Changing a minibinder against a bacterial DUF2218 protein

The target is a bacterial DUF2218 domain-containing protein.

Target sequence: MPRSIATVTTENASRYLRQLCKHWSHRFAVEYDPEDLRQGFIDFGDGRRKVWLTAEGTLLTLTASDEQAEGLPELEVIVAKHIQRFAFKEELEFVWKPES

Starting binder: SYRELVRRLRRQLERAIKVIKNEKWIEAAKEYLRLMKRLRGAGLEGKKRILERIMDAADRIVEEAPGEYHDIVIKAIDVYKHLRKQVRAIEAAQ

The two are predicted to dock like this:
């Protein structure tokens, strides 16, 4: 299964995890614990696209997956764009790498 | 356009204030609207100060918003970014 990982350094890792999961929870199947913001999961409901988030200290780790490899770059852009919008007070750097 | 974005955000905030029950969100939304009005009449130094307060209000709108109000949250952020750009441009022209 094609997957891509980005590791983002920010003091607000847990906050962005919460905000992304909260805002997509009314559109997609989202799993996260509002009382423990270490992990989040988003299933886009299309049998293809999934995203995992982990927040540990200042490290926000994003894993994007698409059953169709050619769709993965678009998913990377969608995720990064939404997080960067919530991160309107800072510039985040997203470097996506294939999962080995 | 930017003017259209501002008009739509204003209408959406005014509507949501009447419906949403979260007191912290209501307070932040009202403050955002009040500060935008004050921004128009302020000189450069006042604009910079008000812009910081708008940023703080936007931050609370984002934090306290129910998930179904995603569009309002995005618009509040986008409007703030445009205001910041405008104030920076005015400052640079002096």
């Amino acid at each position: 299964m094609p997957r891509s990982i980005a590791t983002v350094t920010t003091e607000n890792a847990s906050r962005y995890l919460r905000q992304l999961c909260k805002h997509w929870s009314h559109r997609f199947a989202v799993e996260y614990d509002p009382e423990d913001l270490r992990q989040g999961f988003i299933d886009f409901g299309d049998g293809r696209r999934k995203v995992w988030l982990t927040a540990e200290g200042t490290l926000l780790t994003l894993t994007a997956s698409d059953e169709q490899a050619e769709g993965l770059p678009e998913l990377e852009v969608i995720v990064a764009k939404h997080i960067q919008r919530f991160a309107f007070k800072e510039e985040l750097e997203f470097v996506w790498k294939p999962e080995s | 356009s930017y003017r259209e974005l501002v008009r739509r955000l204003r209408r959406q905030l005014e509507r949501a204030i009447k419906v949403i029950k979260n007191e912290k969100w209501i307070e932040a939304a009202k403050e955002y609207l009040r500060l935008m009005k004050r921004l128009r009449g302020a000189g450069l130094e006042g604009k910079k100060r008000i812009l910081e307060r708008i940023m703080d209000a936007a931050d609370r709108i984002v934090e306290e918003a129910p998930g179904e109000y995603h569009d309002i949250v995005i618009k509040a952020i986008d409007v703030y970014k445009h205001l910041r750009k405008q104030v920076r441009a005015i400052e640079a022209a002096q």

All structures and binding outcomes here are computer predictions, not measurements.

Q: The binder's Glu63 forms salt bridges with target Arg15 and Arg18 and a backbone hydrogen bond to Lys22. Its Ile74 and Ile77 rest against target Arg85, with Ile77 also reaching Phe86 and Phe88. What happens with tyrosine in place of Glu63, glutamine in place of Ile74 and aspartate in place of Ile77?

A: The calculation disfavors this mutant and finds no reliable binding arrangement. Putting a charge against two phenylalanines may be costly, but the three changes cannot be separated.

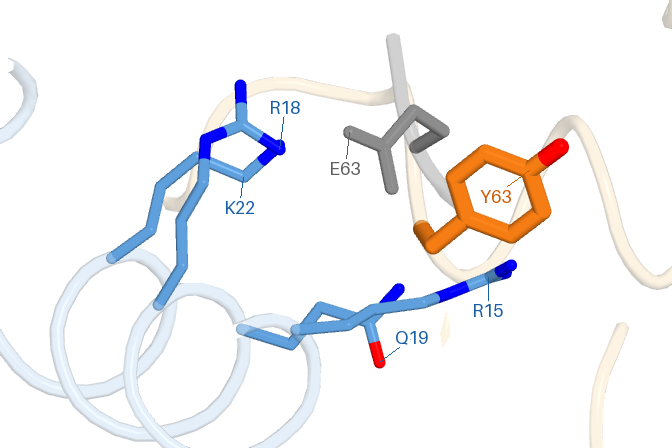
Tyrosine in place of Glu63, overlaid on the earlier pose near target Arg15, Arg18, Gln19 and Lys22, with the old side chain gray, the new one orange and target residues blue. Each close-up shows one of several predicted models, with close polar atoms joined by dashes; the text goes by what most predictions agree on, which may be fewer bonds.

Q: Asp59, on the binder's third helix, pairs with the positive charges of target Arg15 and Lys89. What does tyrosine in its place do?

A: Computed binding is about the same, so Asp59 stays. The tyrosine hydrogen-bonds to target Arg15 and lies against Arg15, Phe88 and Lys89, which may offset the lost salt bridges.

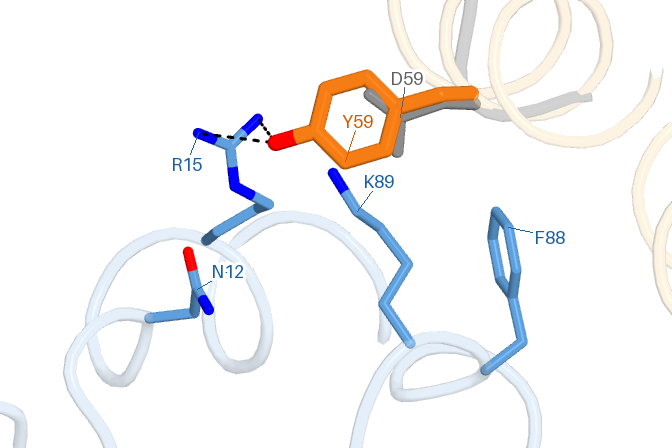
Tyrosine in place of Asp59, with target Asn12, Arg15, Phe88 and Lys89.

Q: In a binder loop, Glu68 leans on target His26. How does histidine in place of Glu68 fare?

A: The prediction is essentially level, and the change is not kept. The new histidine only grazes His26, suggesting that this contact contributes little.

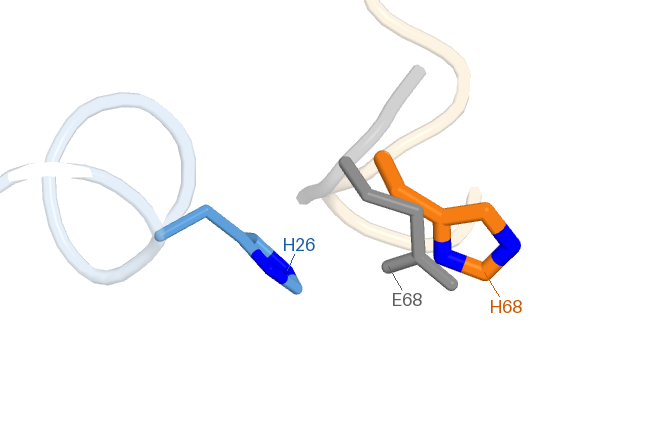
Histidine in place of Glu68, beside target His26.

Q: The binder's Met55 touches target Lys89, its Asp59 bridges to Arg15 and Lys89, and its Arg84 hydrogen-bonds to the backbone of target Phe88. What about glutamate in place of Met55, serine in place of Asp59 and phenylalanine in place of Arg84?

A: Predicted affinity is lower, leaving the starting design as the running best. The mutant cannot be placed with confidence, perhaps because it disturbs several contacts around one target loop.

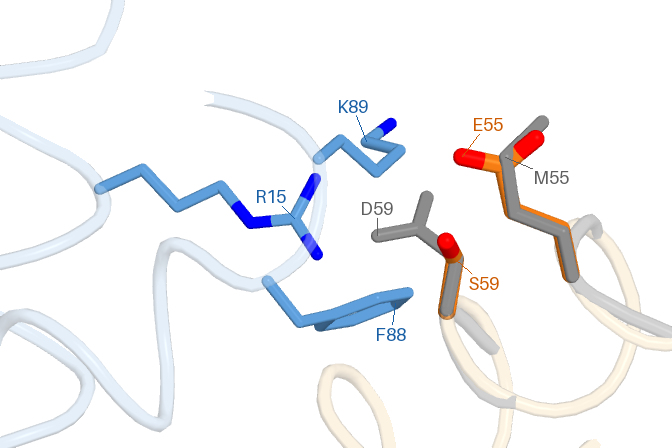
Glutamate in place of Met55 and serine in place of Asp59, overlaid on the earlier pose near target Arg15, Phe88 and Lys89.

Q: Val62, on the binder's third helix, sits against target Gln19. What comes of leucine in place of Val62?

A: Computed binding goes up, and this becomes the running best. Leu62 still meets target Gln19, reaches Phe86 and makes a backbone hydrogen bond to Lys22. Its longer nonpolar side chain may fit better in this setting, though contacts also shift elsewhere.

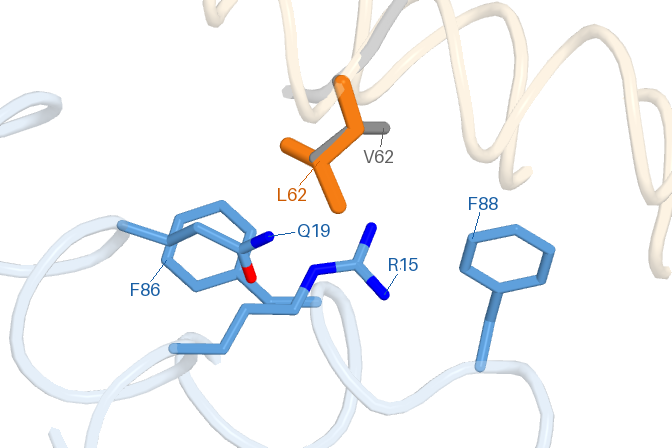
Leucine in place of Val62, with target Arg15, Gln19, Phe86 and Phe88.

Q: The binder's Glu63 now makes backbone hydrogen bonds to target Arg18 and Lys22, while its Ile74 rests on target Arg85. What follows from tyrosine in place of Glu63 and glutamate in place of Ile74?

A: The pair comes out far ahead in the prediction and is carried forward. Tyr63 keeps the backbone bonds and lies across target Arg15, Arg18 and Gln19. Glu74 adds a salt bridge and a backbone hydrogen bond to target Arg85, and binder Glu64 gains a salt bridge to target Arg18. Arginine offers both a flat face for a ring and a charge for an acid, so either change could be responsible.

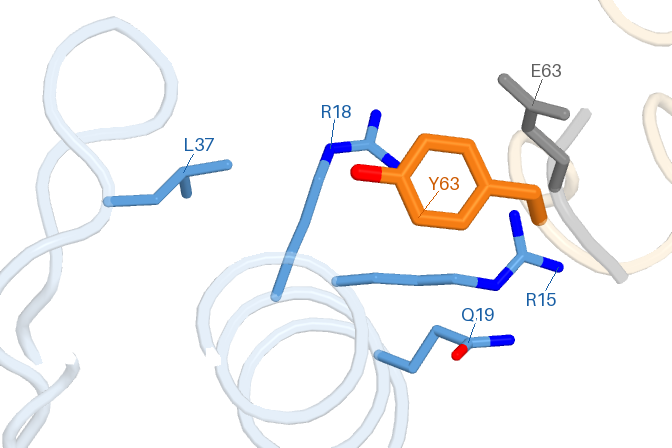
Tyrosine in place of Glu63, with target Arg15, Arg18, Gln19 and Leu37.

Q: Binder Leu62 now touches target Phe88, binder Ala65 makes a backbone hydrogen bond to target Lys22, and binder Arg88 has no lasting target contact. What happens with alanine in place of Leu62, valine in place of Ala65 and glutamate in place of Arg88?

A: This mutant is strongly disfavored by the calculation and is dropped. No dependable complex emerges to show which change is responsible.

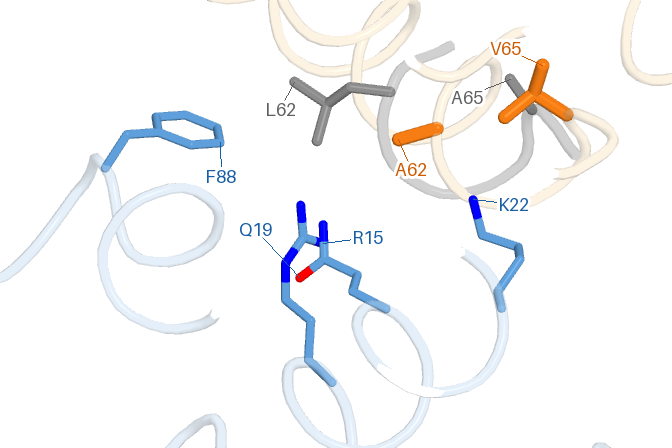
Alanine in place of Leu62 and valine in place of Ala65, overlaid on the earlier pose near target Arg15, Gln19, Lys22 and Phe88.

Q: What does glutamate in place of Arg88 do alone, at a spot on the binder's fourth helix with no regular target partner?

A: Computed binding goes down sharply, so Arg88 stays. Glu88 has no regular partner either, and direct contacts do not explain the result. Contacts shift elsewhere, including loss of the bridge from binder Glu64 to target Arg18, so the charge reversal may act indirectly. It could also account for the previous outcome.

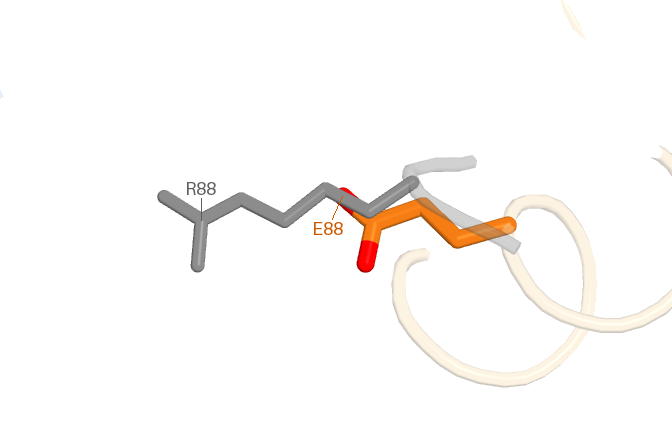
Glutamate in place of binder Arg88, with the old binder overlaid on the new pose and no target residue close enough to draw.

Q: His70, on the binder's fourth helix, hydrogen-bonds to target His23 and nestles against His23 and Phe86. How does serine in place of His70 fare?

A: It is predicted to destabilize the complex greatly, and the running best is unchanged. Ser70 scarcely reaches target His23, and binder Glu64 again loses its salt bridge. With these neighbors, the small side chain seems to give up contacts that nothing adequately replaces.

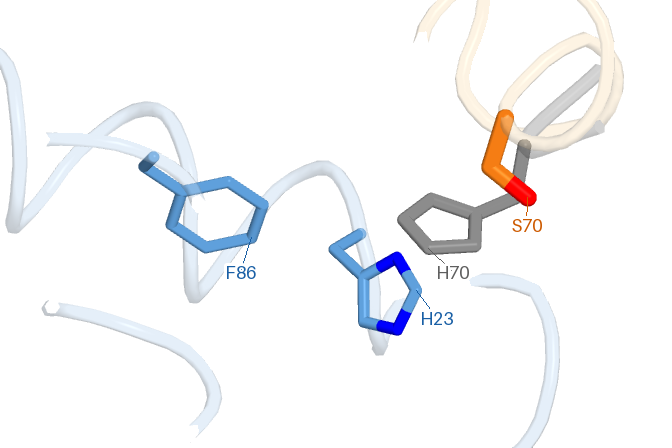
Serine in place of His70, with target His23 and Phe86.

Q: Binder Asp59 pairs with target Arg15 and Lys89, binder Glu64 with target Arg18, and binder Ala65 makes a backbone bond to target Lys22. What about alanine in place of Asp59, arginine in place of Glu64 and serine in place of Ala65?

A: The mutant falls far behind in the prediction, with no trustworthy arrangement, and is set aside. Removing two acids and adding a positive charge probably suits this basic surface poorly.

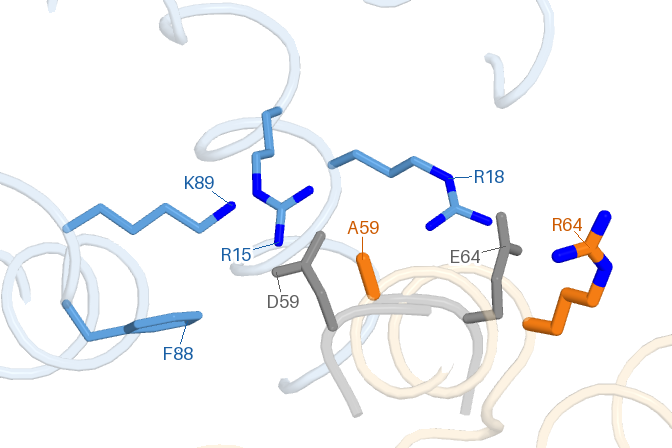
Alanine in place of Asp59 and arginine in place of Glu64, overlaid on the earlier pose near target Arg15, Arg18, Phe88 and Lys89.

Q: Besides the Asp59 salt bridges, the binder has Tyr63 across target Arg15, Arg18 and Gln19, and Asp78 paired with target Arg85. What comes of threonine in place of Asp59, alanine in place of Tyr63 and asparagine in place of Asp78?

A: Predicted affinity is much lower, and none of the changes is kept. The binder's placement becomes uncertain. Losing the ring, the two charges or both could explain it.

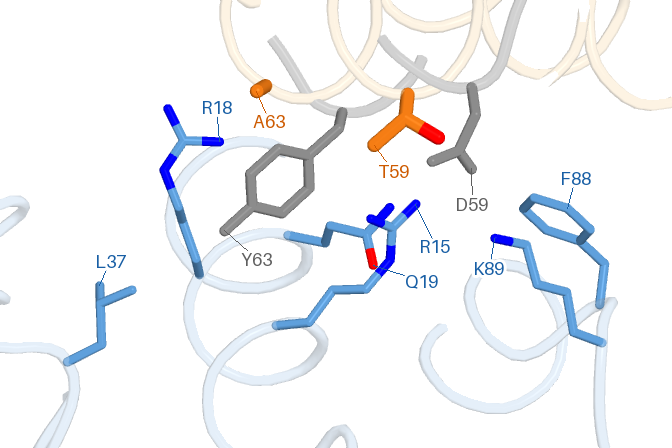
Alanine in place of Tyr63 and threonine in place of Asp59, overlaid on the earlier pose near target Arg15, Arg18, Gln19 and Lys89.

Q: The binder's Leu62, Ala65 and His70 meet target Phe88, Lys22 and the His23 and Phe86 pair, respectively. What happens with alanine in place of Leu62, valine in place of Ala65 and serine in place of His70?

A: The calculation favors the combination, making it the running best. Ala62 still touches target Phe88 and makes backbone hydrogen bonds to Gln19 and Lys22. Val65 keeps the bond to target Lys22, while Ser70 only brushes His23. Smaller side chains at 62 and 70 may together let the backbone settle closer. Each change appeared earlier in a disfavored mutant, a reminder that outcomes depend on the whole combination.

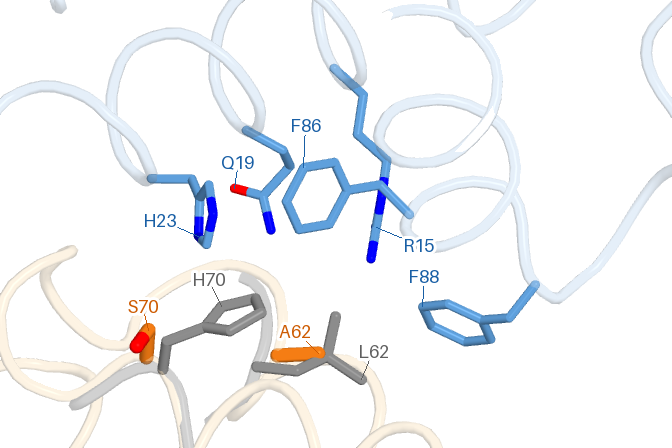
Alanine in place of Leu62 and serine in place of His70, with target Arg15, Gln19, His23, Phe86 and Phe88.

Q: Binder Tyr63 covers target Arg15, Arg18 and Gln19, with backbone bonds to Arg18 and Lys22. What does histidine in place of Tyr63 do?

A: Computed binding drops steeply, so tyrosine stays. No reliable arrangement is found. The smaller, more polar ring probably cannot cover the same stretch of target helix.

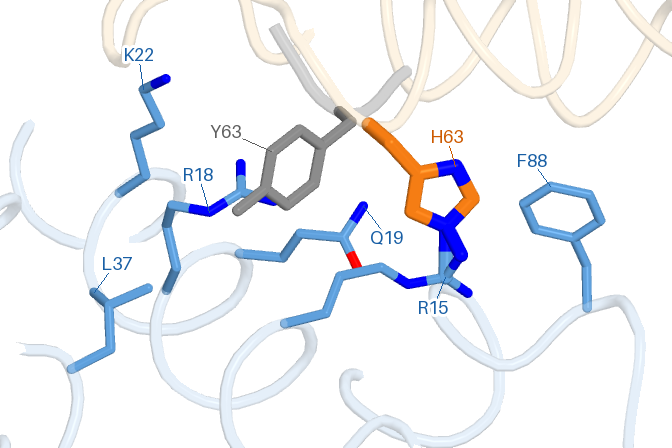
Histidine in place of Tyr63, with target Arg15, Arg18, Gln19 and Lys22.

Q: Binder Ala62 meets target Gln19, Lys22 and Phe88, binder Ser70 grazes target His23, and binder Lys81 sits near the similarly charged target Arg85. What about threonine in place of Ala62, asparagine in place of Ser70 and isoleucine in place of Lys81?

A: Predicted affinity hardly moves, and the running best holds. Thr62 adds a hydrogen bond to target Arg15, Asn70 adds one to target His23, and Ile81 rests on target Phe88, while Tyr63 loses touch with target Gln19. The added contacts bring no clear gain, perhaps because new hydrogen bonds merely replace bonds to water.

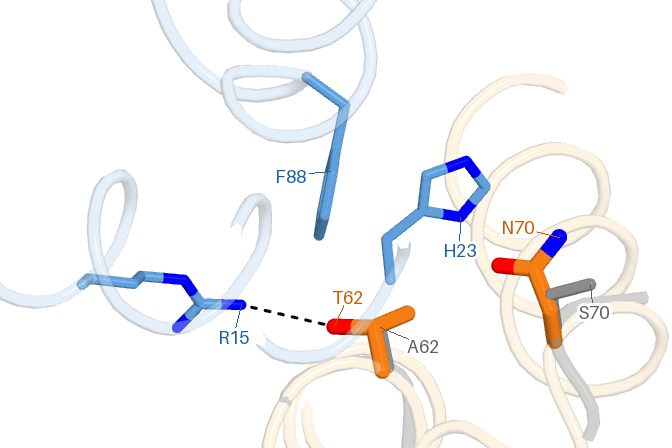
Threonine in place of Ala62 and asparagine in place of Ser70, with target Arg15, His23 and Phe88.

Q: The binder's own Arg15, on its first helix, has no consistent target contact. Its Tyr63 covers target Arg15, Arg18 and Gln19, and its Val65 bonds to target Lys22. What follows from glutamate in place of both binder Arg15 and Tyr63, with alanine in place of Val65?

A: The calculation heavily disfavors this mutant, which has no convincing placement and is dropped. Loss of the tyrosine is a likely contributor, given the histidine result.

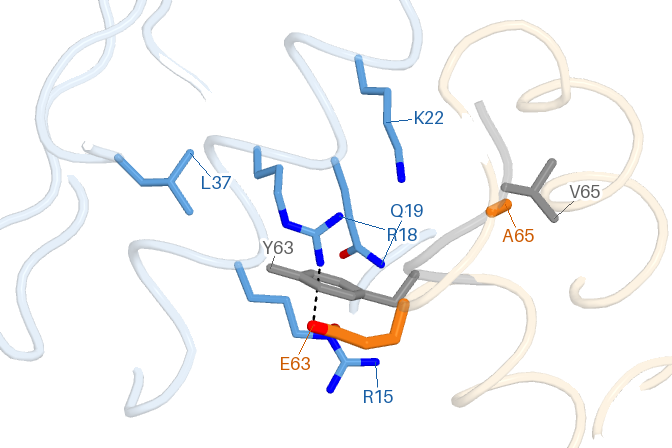
Glutamate in place of Tyr63 and alanine in place of Val65, overlaid on the earlier pose near target Arg15, Arg18, Gln19 and Lys22.

Q: Binder Asp59 bridges target Arg15 and Lys89, and binder Ile77 lies against target Arg85 and Phe88. How do glutamate in place of Asp59 and tyrosine in place of Ile77 fare?

A: They come out far behind in the prediction and are not kept. Both retain their partners, but binder Ala62 loses its bond to target Lys22, and binder Asp78 its bridge to target Arg85. One or both larger side chains may push their neighbors out of position.

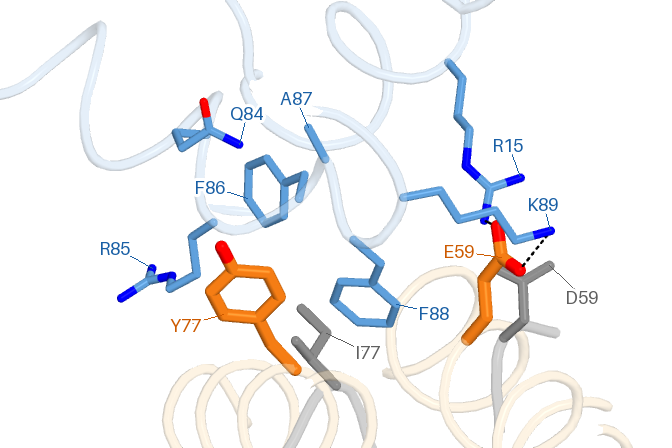
Glutamate in place of Asp59 and tyrosine in place of Ile77, with target Arg15, Arg85, Phe86, Phe88 and Lys89.

The best design overall carries five changes from the start: Ala62, Tyr63, Val65, Ser70 and Glu74. Its predicted affinity is far higher, and its interface is modelled with confidence.

Final binder: SYRELVRRLRRQLERAIKVIKNEKWIEAAKEYLRLMKRLRGAGLEGKKRILERIMDAADRIAYEVPGEYSDIVEKAIDVYKHLRKQVRAIEAAQ

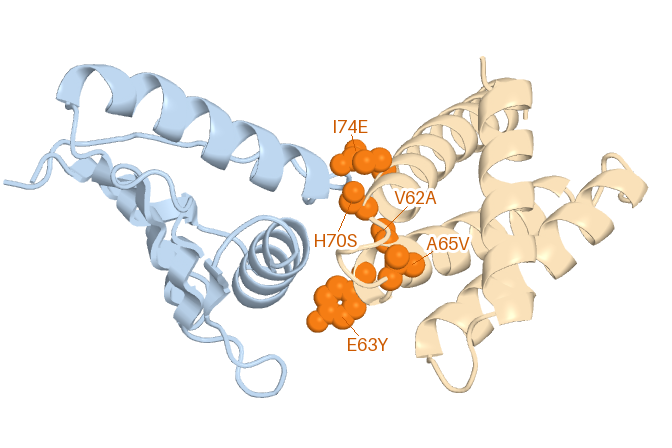
The whole final complex, with the target pale blue, the binder pale orange and side chains that differ from the start as orange spheres.

The predictions favor a binder that meets this target's positive charges with acids: Asp59 for target Arg15 and Lys89, and Glu74 and Asp78 for target Arg85. Position 59 also tolerates tyrosine in the starting design. At position 63 they favor tyrosine, spread across target Arg15, Arg18 and Gln19. Binder Ala62, Ile77 and Tyr80 supply nonpolar surface around target Phe88, whose backbone takes a hydrogen bond from binder Arg84. Positions 62 and 65 hold target Lys22 through backbone hydrogen bonds.

The calculations argue against replacing the binder's Tyr63, removing several of its interface acids together, or reversing the charge of its Arg88. Mutants with aspartate or tyrosine at 77 also fall behind, though neither change is tested alone. Serine at 70 is favored alongside Ala62 and Val65 but strongly disfavored by itself, so those positions are best judged together.